Fitting a nanobody to a HigA antidote protein

A binder for this site on an actinomycete HigA family addiction module antidote protein faces two kinds of chemistry. The target's helices present phenylalanines and other oily side chains right beside a run of acidic residues. A nanobody has to cover the oily surface while leaving those charges with either water or a suitable partner.

Target sequence: MSNSSTTTENDRIEPIHPGEILMEDFIEGFGITQNKLAVSIGVPPRRINEIVHGKRGITADTAIRLARYFGTSEEFWMNLQSHYELRTERRALMDQVEAITPLERT

Starting nanobody: QWQLVESGGGLVQAGGSLRLSCTASGFTVSNYLMGWYRQTAGNEREWVAFIVKKGLAFYADSVKGRFTISRDNAKNTVYLQMNSLKPEDTAVYYCAALVRVSGGGRHWGQGTPVTVSS

Every structure and binding effect here comes from a prediction model, so treat them as plausible guesses, not measurements. Residues are numbered sequentially along each chain, not by an antibody scheme. Each trial mutates the parent, meaning the best nanobody so far.

1. G55P puts proline in the binder's CDR2 loop, where glycine only grazes target E9 and N10. The design ranks worse, and the parent stays. No reliable binding pose emerges; the loop may need a backbone shape that glycine adopts more easily.

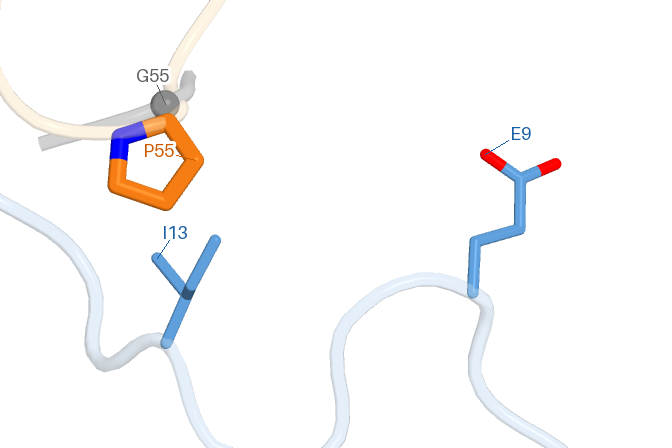
G55P near target E9 and I13, with the old residue in gray, the new in orange and the target's in blue. Throughout, dashed lines are the polar contacts of just the one model drawn; some don't hold up in repeat predictions, and the text doesn't count them.

2. R106W replaces a CDR3 arginine that hydrogen-bonds to the backbone of target F70 and G71 and rests against G71. The mutation is predicted to boost binding greatly, and this design becomes the parent. Tryptophan keeps only the F70 bond, so the contacts alone do not explain the gain. Its broad ring plausibly suits this phenylalanine-rich neighborhood better than a flexible, charged chain.

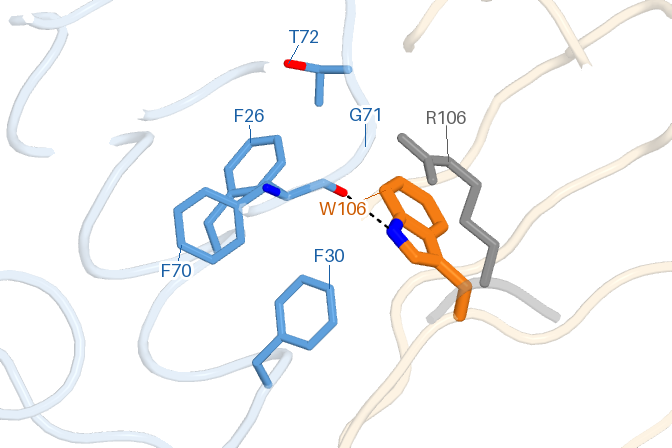
R106W among target F26, F30, F70, G71 and T72.

3. F58Y adds a hydroxyl to a CDR2 ring lying against target F76, N79, L80 and H83. The ranking hardly moves, so F58 stays. Tyrosine keeps all those contacts except N79, while binder D61 stops leaning on target E75. The shared ring seems to do the work.

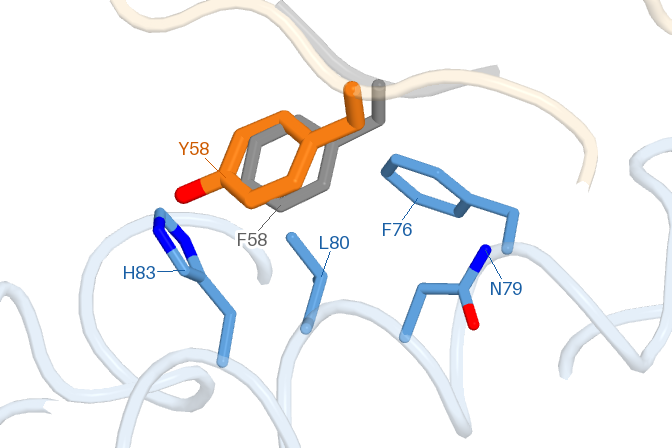
F58Y beside target F76, N79, L80 and H83.

4. R100K swaps one positive side chain for another in CDR3, where the parent's arginine just brushes target E28 and G29. Predicted affinity is essentially unchanged, and the parent is kept. Lysine makes a backbone-to-backbone hydrogen bond with target G29 and touches G31, and binder L56 reaches target E9. These additions apparently count for little.

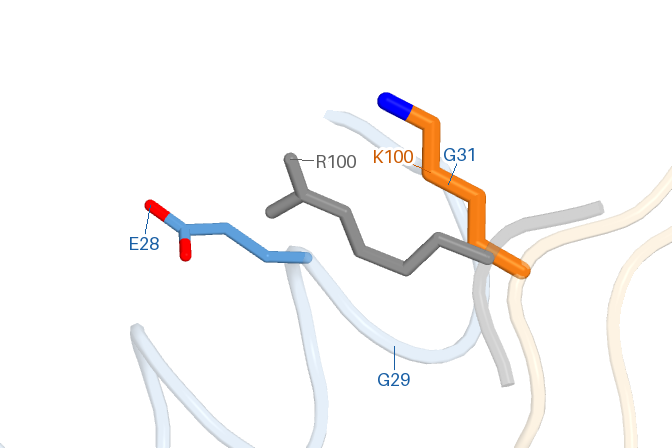
R100K near target E28, G29 and G31.

5. L98Y enlarges a CDR3 leucine that nestles against target F26, G29 and F30. This is expected to reduce affinity and is dropped. Tyrosine retains only F30, and binder W106 loses its hydrogen bond to target F70. The larger ring may crowd the patch and unsettle the tryptophan.

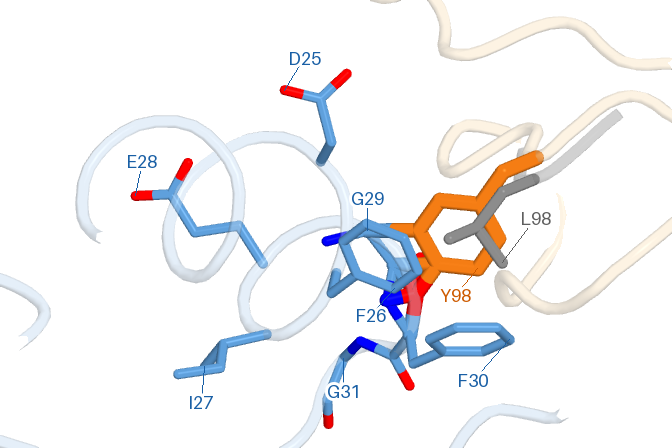
L98Y alongside the target stretch from D25 to G31.

6. L98D puts an acid in place of the same leucine, next to target F26, G29 and F30. It ranks worse than the parent. Aspartate sits against target D25, and repulsion between the two is the likely cost. Elsewhere, binder K53 gains a salt bridge to target E24 and binder W106 meets target F26, but binder V52 and D61 lose contacts.

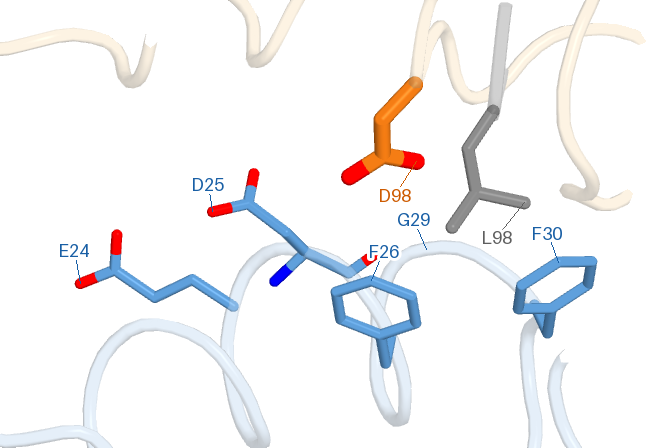
L98D with target E24, D25, F26, G29 and F30.

7. L56T changes a CDR2 leucine that rests on target I16. The mutation is predicted to diminish binding, so leucine stays. Threonine scarcely reaches I16, suggesting that it is too short and polar to maintain this hydrophobic contact.

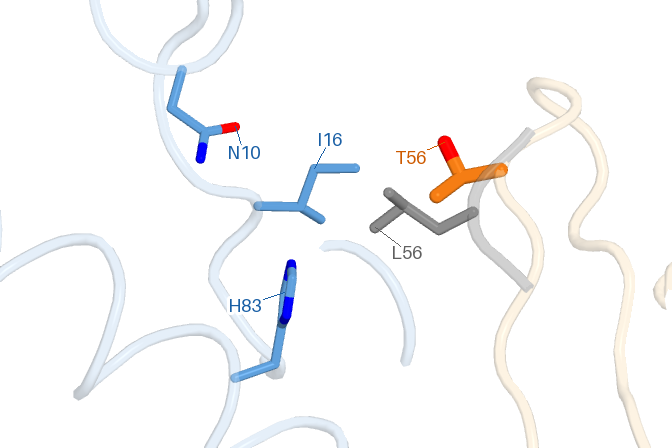
L56T near target N10, I16 and H83.

8. L98W brings the largest aromatic side chain to the spot where leucine meets target F26, G29 and F30. The design ranks far worse and is set aside. Tryptophan touches target F26, F30 and F70, while binder V52 loses target D25. Reaching more aromatic rings looks attractive, but the bulk probably keeps the rest of the interface from seating well.

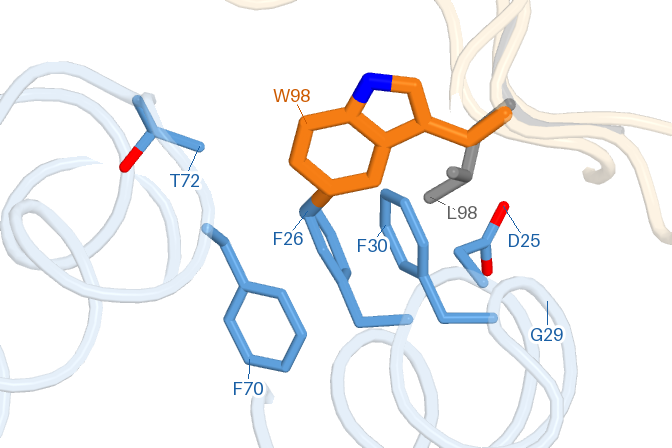
L98W among target D25, F26, F30, F70 and T72.

9. R100N removes the charge from the arginine that skims target E28 and G29. The result ranks about level with the parent, which is retained. Asparagine bonds backbone to backbone with target G29, binder K53 gains a salt bridge to target E28, and binder D61 no longer presses on target E75. Since lysine makes the same backbone bond, side-chain identity seems to matter little here.

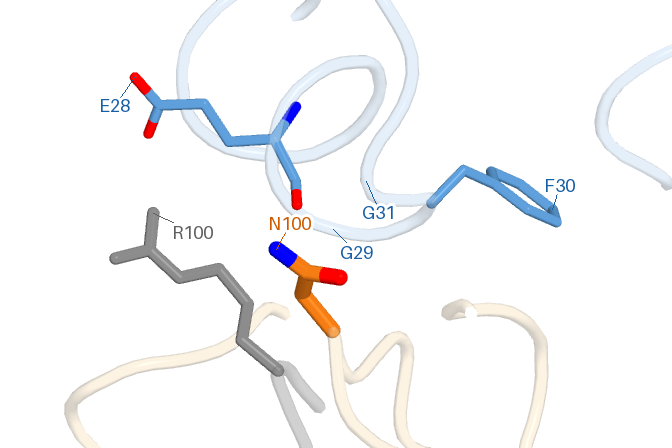
R100N beside target E28, G29, F30 and G31.

10. W106L substitutes leucine for the tryptophan that hydrogen-bonds to the backbone of target F70. Expected affinity falls sharply, and W106 stays. Leucine makes only glancing contact with target G71, although binder R100 now lies against target F30. Hydrophobic character alone appears insufficient, as leucine offers neither a flat ring nor a side-chain hydrogen bond donor.

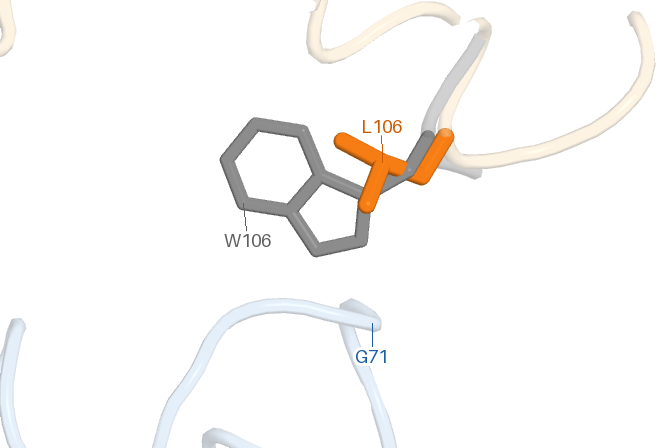
W106L near target G71, with the old binder laid onto the new pose.

11. V52T trades a methyl for a hydroxyl on a CDR2 valine touching target I21 and D25. It ranks worse and is not kept. Threonine holds I21 but loses D25, while binder R100 picks up target F30. The two side chains have similar shapes, so the cost may come from partly burying a polar group.

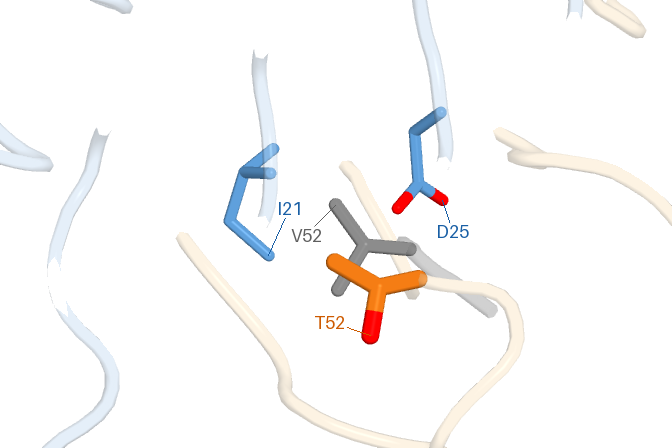
V52T with target I21 and D25.

12. W106F puts a smaller aromatic in place of the tryptophan bonded to target F70. This is predicted to diminish binding, leaving the parent in place. Phenylalanine settles against target T72 and the pose shifts: binder R100 gains target F30, but binder F58 and D61 lose their packing against target F76 and E75, respectively. The penalty is milder than with leucine, hinting that a ring helps but cannot replace tryptophan's size and NH group.

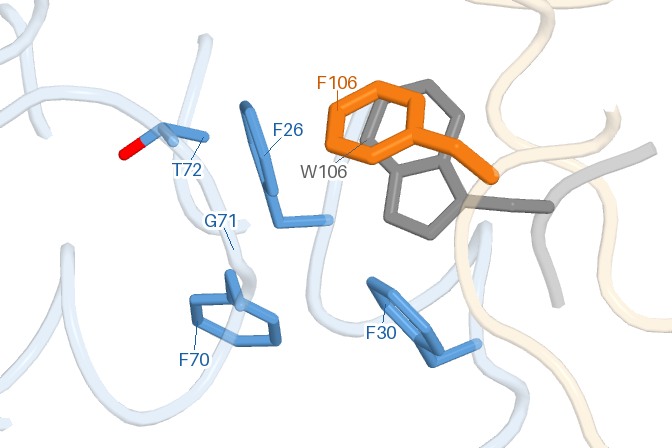
W106F among target F26, F30, F70, G71 and T72.

13. G105L adds a side chain to a CDR3 glycine that lightly touches target F30. The design ranks worse, so glycine remains. Both leucine and binder R100 now press against F30, but the nanobody shifts and its V52 loses target D25. The local packing seems to come at the expense of overall fit.

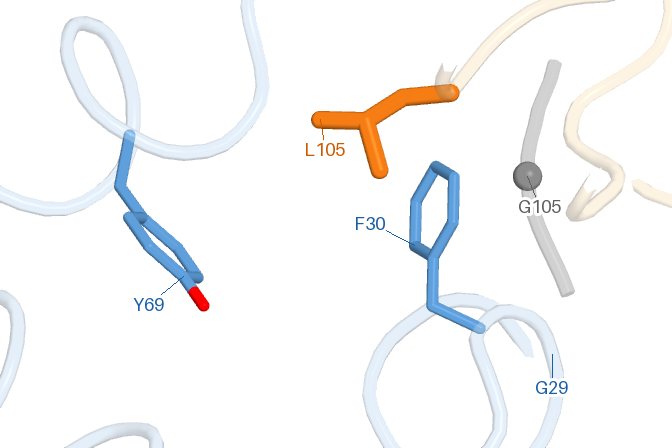
G105L near target G29, F30 and Y69.

14. W106G strips the side chain from the residue that bonds to the backbone of target F70. It is expected to reduce affinity greatly and is discarded. The complex can no longer be modelled with confidence, which fits a role for tryptophan as an anchor.

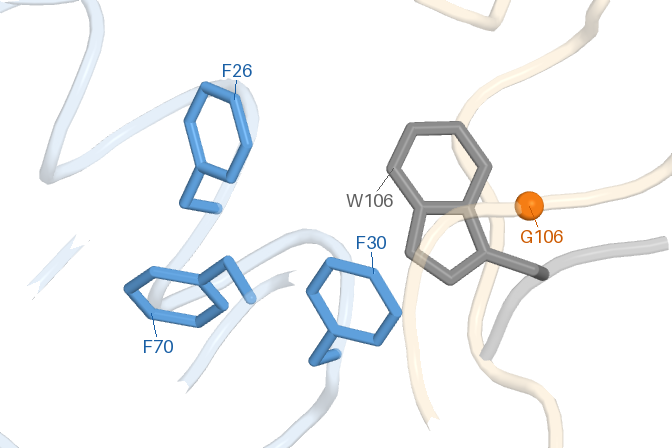
W106G with target F26, F30 and F70.

15. G55V places valine at the CDR2 glycine, which has no consistent target contact in the parent. It ranks worse and is left behind. Valine does reach target T7, so lost contact is not the explanation. Taken with proline, this suggests that the loop depends on glycine's backbone freedom.

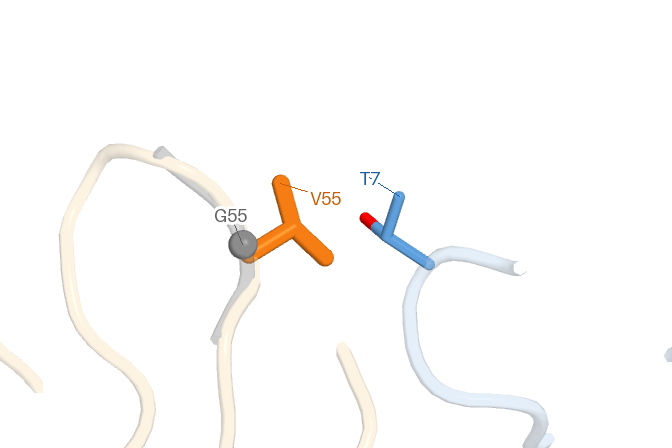
G55V beside target T7.

16. F50I replaces a CDR2 ring that sits against target T72 and F76. Predicted binding weakens, and F50 stays. Isoleucine keeps only F76, and binder Y37, V52 and F58 lose contacts with target G71, D25 and F76, respectively. New hydrogen bonds from binder R100 and W106 to the target backbone do not compensate. The ring probably helps seat several neighbors.

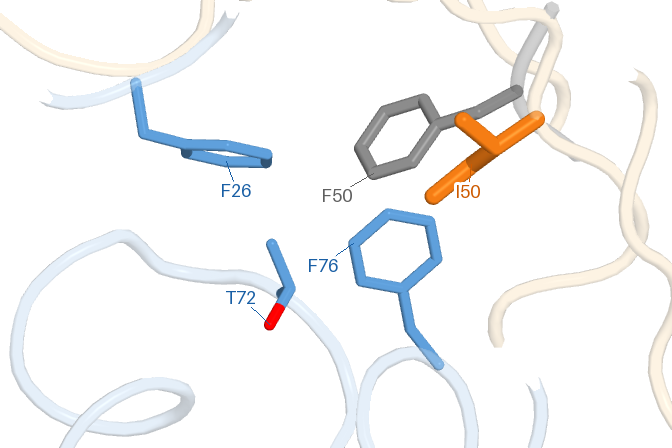
F50I with target F26, T72 and F76.

17. L98A trims the leucine touching target F26, G29 and F30 to a methyl group. It is expected to enhance affinity greatly and is carried forward. Alanine touches only F30, but binder F50 and W106 now both reach target F26, and binder K53 forms a salt bridge with target E28. Binder Y59 and D61 lose backbone hydrogen bonds, though D61 also escapes the like charge of target E75. A small, neutral residue likely lets the surrounding rings close in without the repulsion that aspartate brings.

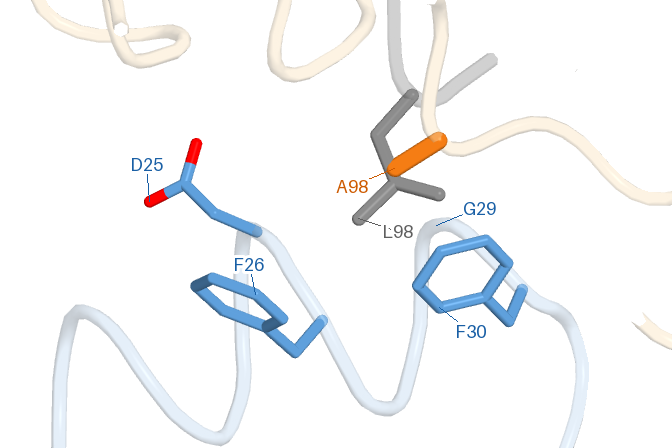
L98A beside target D25, F26, G29 and F30.

18. V99Y enlarges a CDR3 valine at the fringe of target G29 and F30. It ranks about the same, so the parent is kept. Tyrosine makes equally faint contact, perhaps because this side chain points away from the interface.

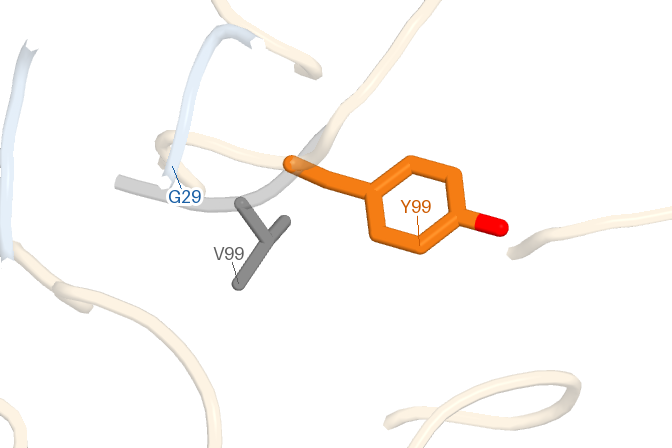
V99Y near target G29.

The best design overall is R106W/L98A, which ranks far better than the start and has a confidently predicted interface.

Final nanobody: QWQLVESGGGLVQAGGSLRLSCTASGFTVSNYLMGWYRQTAGNEREWVAFIVKKGLAFYADSVKGRFTISRDNAKNTVYLQMNSLKPEDTAVYYCAAAVRVSGGGWHWGQGTPVTVSS

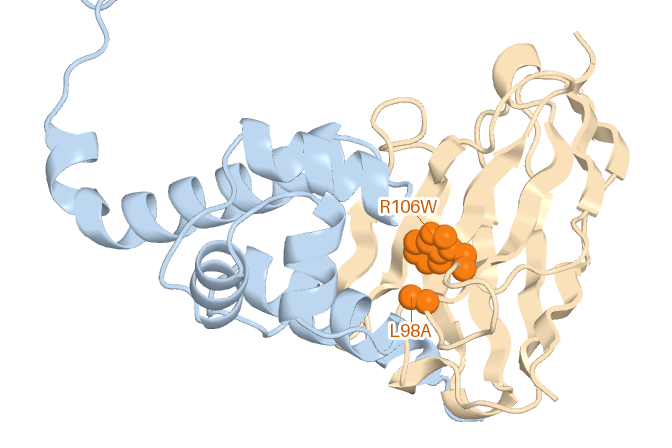
The final complex, with the target in pale blue, the binder in pale orange and the R106W/L98A side chains as orange spheres.

For this target, the predictions favor aromatic side chains with room to settle against its phenylalanines. Binder W106 covers target F26 and F30 and hydrogen-bonds to the F70 backbone, and no alternative tried matches it. Binder F50 spans target F26 and F76, with binder W47 and F58 also meeting F76; tyrosine does about as well at 58. Binder position 98 does best small and uncharged.

Around that core, the predictions favor nonpolar binder residues at 52 and 56, facing target I21 and I16, and glycine at 55 and 105. Binder K53 and K54 pair with target E28 and E20 in the model, though no trial tests them directly. Binder positions 99 and 100 tolerate the changes tried. The changes to avoid in the binder are bulk or negative charge at 98, loss of the ring at 50 or 106, and added contacts that disturb the fit of their neighbors.